Student: The target sequence is MIGKICKAITPFYDFKSHKMKNKSRPALVLAKADNEDYVVIPISKVSHSENIDSYYDVKIDPLNYPNTKLTQISYARTHKQTVIHTAELIDPFCDLKSEYPDLYQKILKKRAEFSKEIDKQAAGK

The starting binder, an 82-residue minibinder, is GNSAYSAFMSKRQREEREKLLKTFERIAKKIEKRGKKTDDPKEKKELKKFKKEAENIQEKMDLGDNPEDLQDEAEELLEKLQ

Modelled complex:
């Protein structure tokens, strides 16, 4: 599962039906956090351009990366790393590490830079 | 594996998401209740704007924004609906 893009099952509130529902979103699996949890990078389209981070969002254009099977321009949000339960990760559909190693390494590098920025702020720099 | 143990380890993230989703439900119910009580086109337009604002907050959650900041935004919206 590590290095692959999977479907991440995410709850949301449907304002039309007034019900809690689930949807799936792409997520890049980076590491095991513990026995049942994974660290992931969310992959999302961004509806409002002002929500795109010019430095940490890594653009994935499906025209350049067709084996990602993404249907539209999406962003790997390297500053939005999260932990998700393995039961919420299904259907790996792209081995990004193997298929697009340069893109994979770019994502890892940006995530590492964000992590260092967190460390600097925590240390008071 | 040990799903009960792992559910405990990721419990905080689920709790933060669940709290925010419940706040969206409260917002939606207040919008619906006020919408049923009014014939005023200006108020109906205002309620439609509040619904869009709530949907935008949920989009930010989907995009990975901090749930605590989003809960504050949702609660401010809920206050506007009082």

What is the target, and where do they meet?

Tutor: It is a PemK/MazF family toxin from a type II toxin-antitoxin system of Eubacteriales. The binder's two helices cover the target's P11, F12, Y13, F15 and M20, while the end of the second helix reaches the target's basic K23, R77 and K80. None of these binders has been made or tested, so all structures and binding effects are predictions.

Student: With S6N and A28Q, how does the binder compare with the starting design?

Tutor: It is predicted to bind comparably. In the first helix, Q28 keeps alanine's contacts with the target's Y13 and F15 and adds a hydrogen bond to H18. N6, in the opening loop, meets the target's V83. These additions bring no clear benefit, so the start remains our working design.

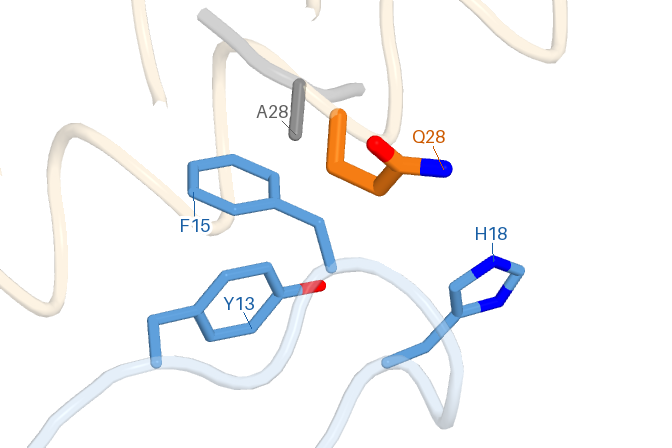
A28Q beside the target's Y13, F15 and H18, with the old side chain gray, the new one orange and target residues blue. Only one of the repeated predictions is pictured each time, with dashes for its possible hydrogen bonds; only those that persist from model to model count as bonds in the text.

Student: Would E25Y make the binder better?

Tutor: Probably not; it looks worse. E25, in the first helix, lies against the target's Y13. A bulky ring may not fit there, but the variant's placement is too uncertain to tell.

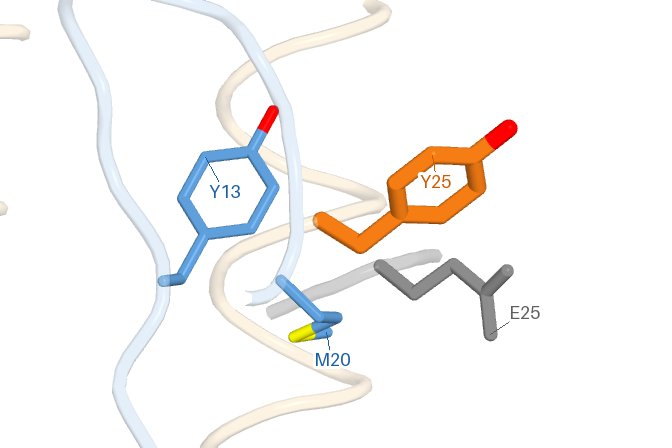
E25Y with the target's Y13 and M20.

Student: Which way does affinity move with A4G, R17Q and K51L?

Tutor: Predicted affinity stays put. L51, in the second helix, rests against the target's F15, which lysine only grazed. Q17 loses arginine's faint contact with the target's P11, and position 4 holds no lasting contact either way.

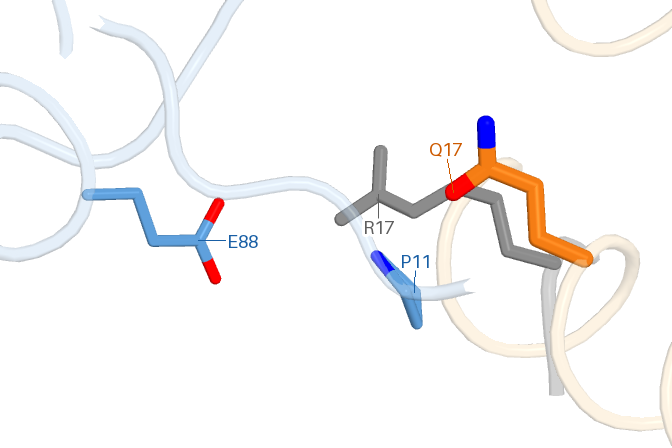
R17Q with the target's P11 and E88.

Student: How does the binder compare after S6N, K51L and L63A?

Tutor: It is predicted to bind better, and becomes the working design. N6 hydrogen-bonds to the target's Q81, and L51 meets F15. At the second helix's end, A63 gives up leucine's packing against the target's V46 and R77 but keeps the backbone hydrogen bond to R77. Salt bridges form from binder D65 to target R77 and binder R14 to target D37. The smaller side chain may let D65 approach, though the mutations share the credit.

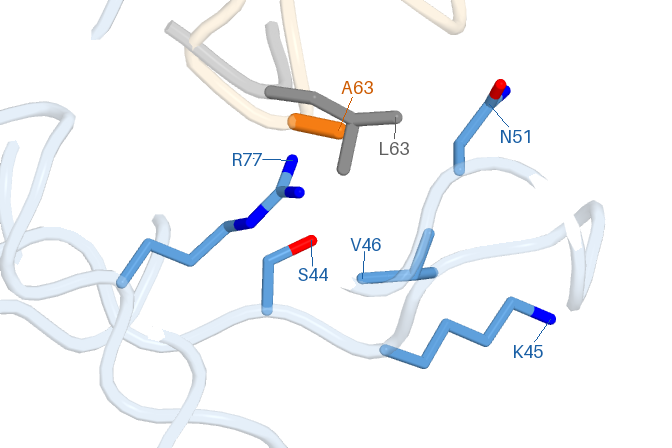
L63A with the target's S44, K45, V46, N51 and R77.

Student: Would Q13L, L51K and A63L improve on that?

Tutor: Probably not; the prediction is worse. L13, in the first helix, cannot make glutamine's hydrogen bond to the target's T82. K51 still touches the target's F15, but with leucine back at 63, the binder's D65 loses its salt bridge to R77. Either polar loss could matter.

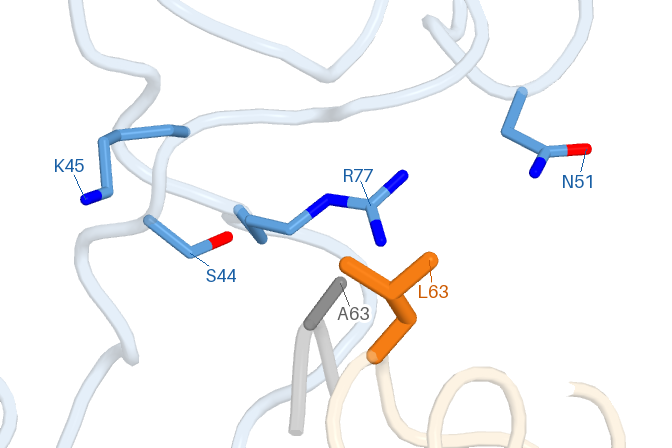
A63L with the target's S44, K45, N51 and R77.

Student: Where do N2S and L21A take affinity?

Tutor: Downward, in the prediction. L21, midway along the first helix, spans the target's P11, F12 and M20, whereas alanine reaches only M20. Position 2 has no stable contact, so lost hydrophobic packing is the likelier cause.

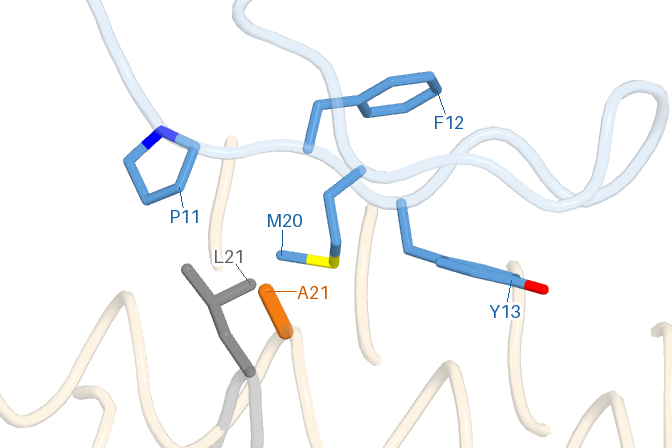
L21A with the target's P11, F12, Y13 and M20.

Student: How does the variant with S10L, R14H and E25L compare?

Tutor: It is expected to bind worse. Within the first helix, L10 still meets the target's V83 and L25 its Y13, but H14 loses arginine's salt bridge to D37. That is the visible change, though either leucine might contribute.

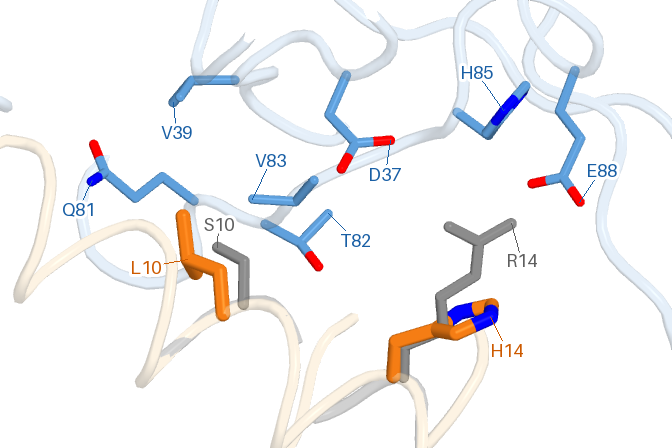
S10L and R14H with the target's D37, V39, Q81, T82, V83, H85 and E88.

Student: Would A4G and R17Q help now?

Tutor: Probably, yes: predicted binding improves, and both join the working design. Position 4 still has no lasting contact, and Q17 touches the target's P11 as arginine did. The binder shifts, bringing its L21 against the target's Y13 and breaking its R14 salt bridge to D37. This pair was part of a neutral variant earlier, so its effect seems to depend on context.

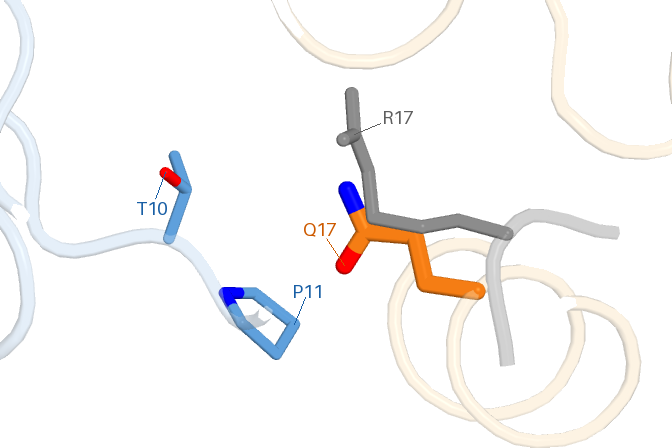
R17Q with the target's T10 and P11.

Student: Which way does affinity go with A7V, Q13Y and A28Q?

Tutor: Upward, by prediction, so all three are carried forward. Q28 hydrogen-bonds to the target's Y13, H18 and F15 backbone, which alanine's methyl group cannot do. The binder's new Y13 only brushes the target's T82 and V83, giving up the T82 hydrogen bond, and V7 has no steady partner. Q28 is the plausible contributor, but is not isolated here.

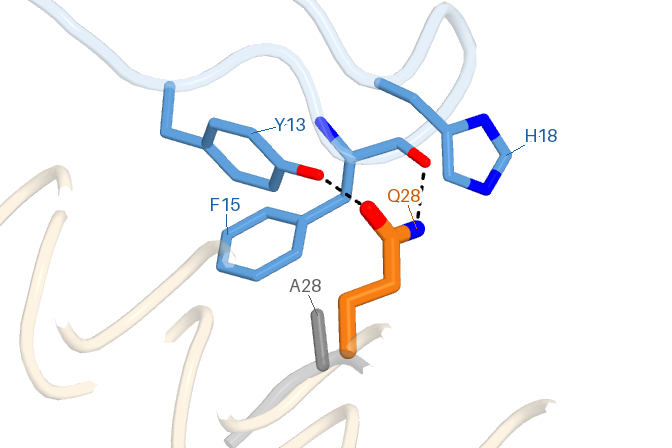
A28Q with the target's Y13, F15 and H18.

Student: How does the binder fare with F8L and R14G?

Tutor: It is predicted to bind far worse. By now R14 lies against the target's P11, hydrogen-bonds to the I9 backbone and forms a salt bridge with E88. Glycine loses all of this and may loosen the helix, since the binder's S10, Q17 and E25 also lose contacts. Position 8 has no steady contact with either side chain.

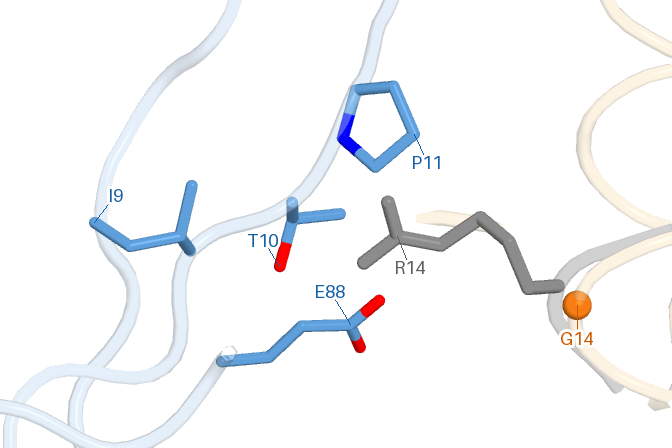
R14G with the target's I9, T10, P11 and E88.

Student: Would N6G, Q28I and A63L be an improvement?

Tutor: Probably not; it looks far worse, with no dependable placement to inspect. Isoleucine cannot make Q28's side-chain hydrogen bonds, leucine restores bulk near the target's R77, and glycine frees the opening loop, but the blame cannot be divided.

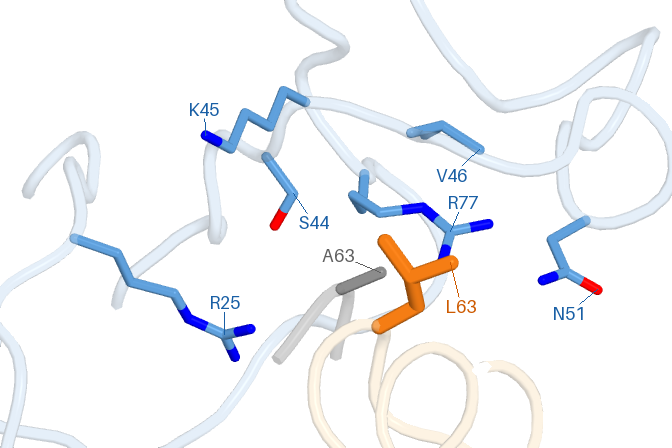
A63L with the target's R25, S44, K45, V46, N51 and R77.

Student: What happens to affinity with Y5R, Q28R and E55I?

Tutor: Predicted affinity falls steeply, and the binding arrangement is again uncertain. The mutations replace Y5, which hydrogen-bonds to the target's Q81, and Q28 and E55, which flank its F15. Arginine may be too long at 28, but that is conjecture.

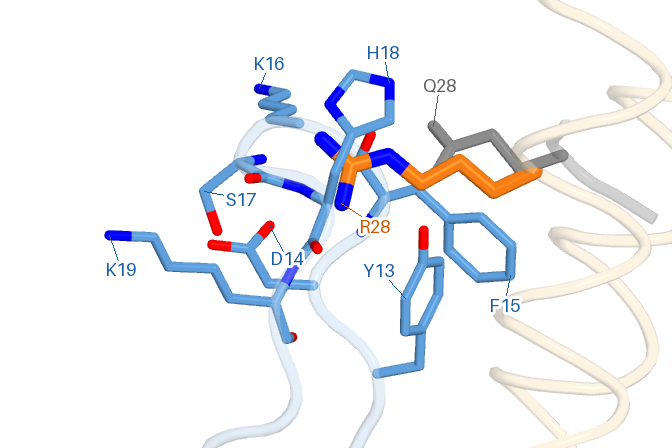
Q28R, laid onto the working design's pose, with the target's Y13, D14, F15, K16, S17, H18 and K19.

Student: How do G4L, L21A and Q28N compare with the working design?

Tutor: That variant is predicted to bind far worse. A21 loses the target's P11, F12 and Y13. The shorter N28 keeps glutamine's hydrogen bonds but no longer packs against H18, and L4 finds no lasting partner. Thinner packing along the first helix is the likely cost.

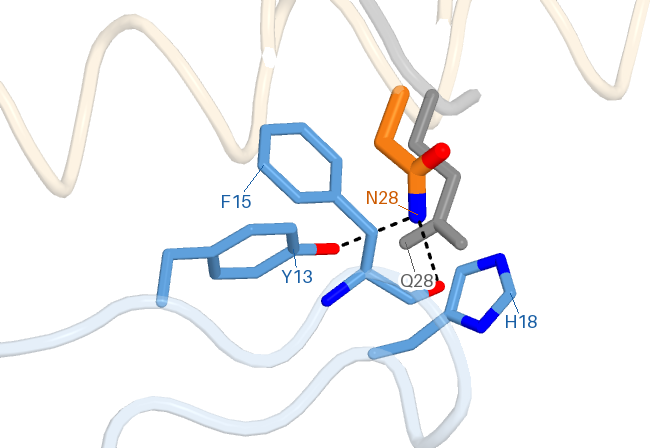
Q28N with the target's Y13, F15 and H18.

Student: Would N2S, F8V and L51Y make it better?

Tutor: Probably not; it looks worse. Y51 meets the target's F15 just as leucine does, and loop positions 2 and 8 have no steady contacts before or after. The contacts do not explain this decline.

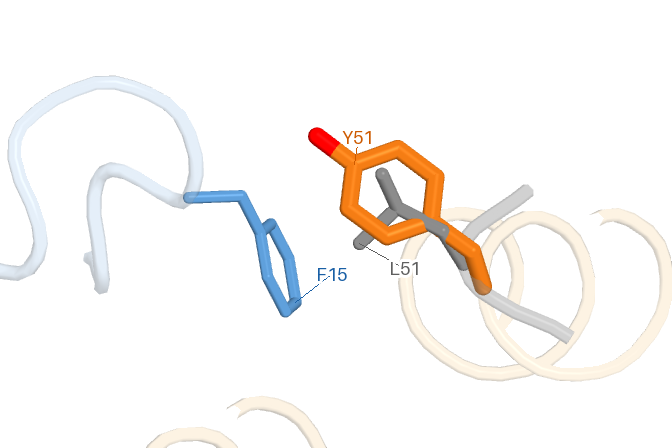
L51Y with the target's F15.

Student: Which direction does affinity take with M9D?

Tutor: Upward, in the prediction, and D9 enters the working design. Methionine at this loop position has no steady contact, and aspartate only skims the target's D37 and V83, which explains little. Aspartate often stabilizes the start of a helix, so it may help shape the binder itself.

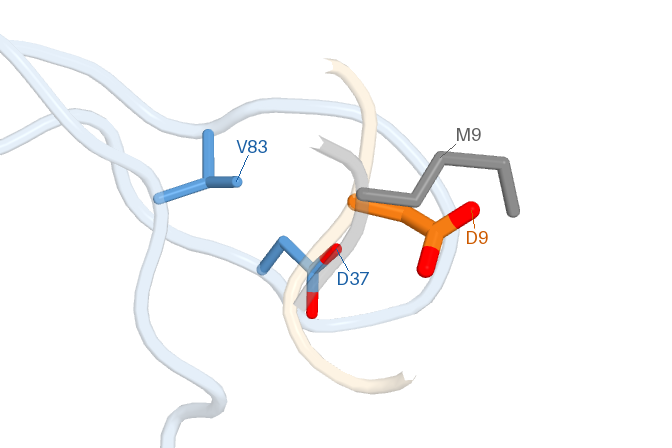
M9D with the target's D37 and V83.

Student: How does the binder compare with L21A alone?

Tutor: It is predicted to bind worse. Alanine keeps the target's M20 but loses P11, F12 and Y13. New contacts from the binder's E18 and K22 do not compensate. This isolates position 21 and suggests that the hydrophobic patch needs leucine's reach.

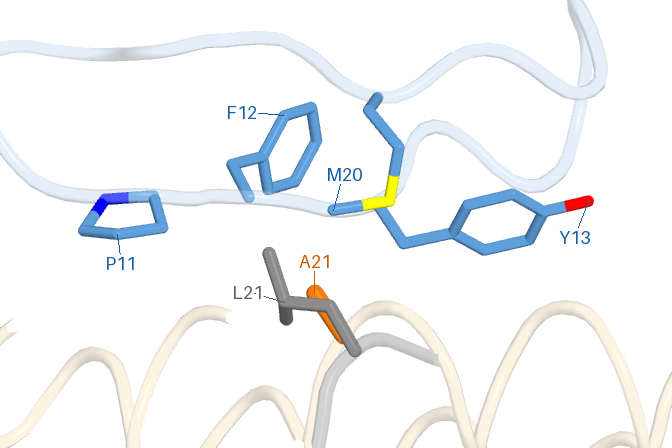
L21A with the target's P11, F12, Y13 and M20.

Student: Would L51K and A63L help?

Tutor: Probably not; predicted binding is far worse. K51 only grazes the target's F15. L63 gains packing against the target's V46, N51 and R77, yet the binder's D65 again loses its salt bridge to R77. Extra contact may be a poor trade for that charge pair, although the two mutations are not separated.

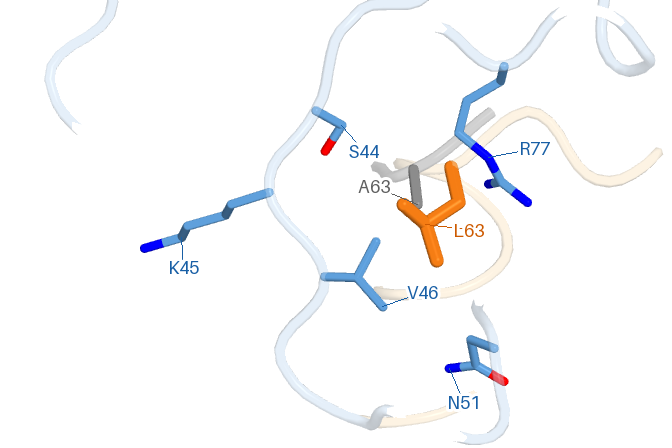
A63L with the target's S44, K45, V46, N51 and R77.

Student: Where does R14L move affinity?

Tutor: Nowhere; the prediction stays put, and R14 is retained. Leucine loses the bonds to the target's I9 and E88 but still covers P11. The variants with histidine or glycine here lacked that contact and fared worse, so packing may matter more than charge, though both carried other mutations.

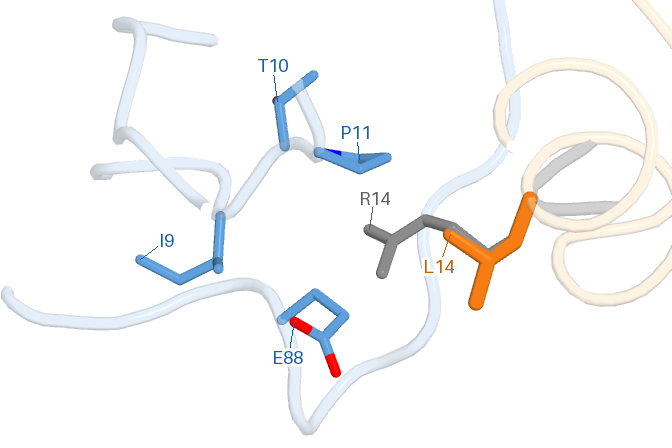
R14L with the target's I9, T10, P11 and E88.

Student: And how does Q17M compare?

Tutor: It is expected to bind comparably, so Q17 stays. Methionine lies against the target's P11 as glutamine does, suggesting that this contact does not need the amide.

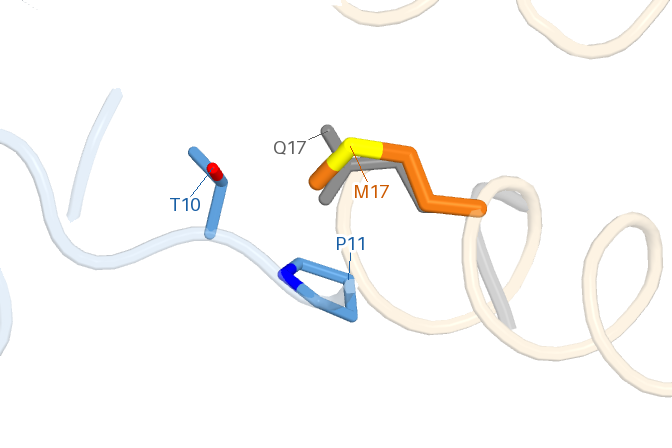
Q17M with the target's T10 and P11.

Student: Which design is best overall?

Tutor: The one carrying A4G, S6N, A7V, M9D, Q13Y, R17Q, A28Q, K51L and L63A. It is predicted to bind far better than the start, with a confidently modelled interface. Its sequence is GNSGYNVFDSKRYREEQEKLLKTFERIQKKIEKRGKKTDDPKEKKELKKFLKEAENIQEKMDAGDNPEDLQDEAEELLEKLQ

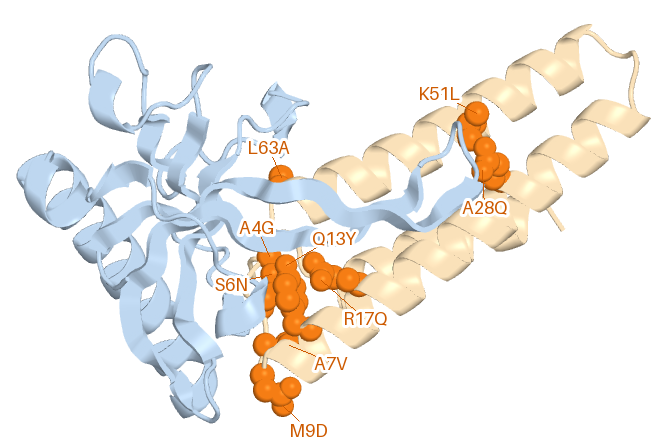
The final complex, with the target pale blue, the binder pale orange and side chains that differ from the start as orange spheres.

Student: What does this target want from a binder?

Tutor: The predictions favor good coverage of the target's P11, F12, Y13, F15 and M20. The clearest evidence is for leucine at binder position 21, with F24, L51, A54, E55 and Q58 completing the surface. Position 14 appears to need a side chain that reaches P11, either arginine or leucine, while 17 accepts glutamine or methionine.

Around that patch, they favor glutamine at 28 for hydrogen bonding, aspartate at 9, and a small residue at 63, with the binder's acidic D62 and D65 facing the target's K23, R77 and K80. Avoid alanine at 21 and tyrosine at 25. Glycine at 14, replacements for Q28, and a return to K51 with L63 also look unfavorable, though that evidence comes from combined mutations.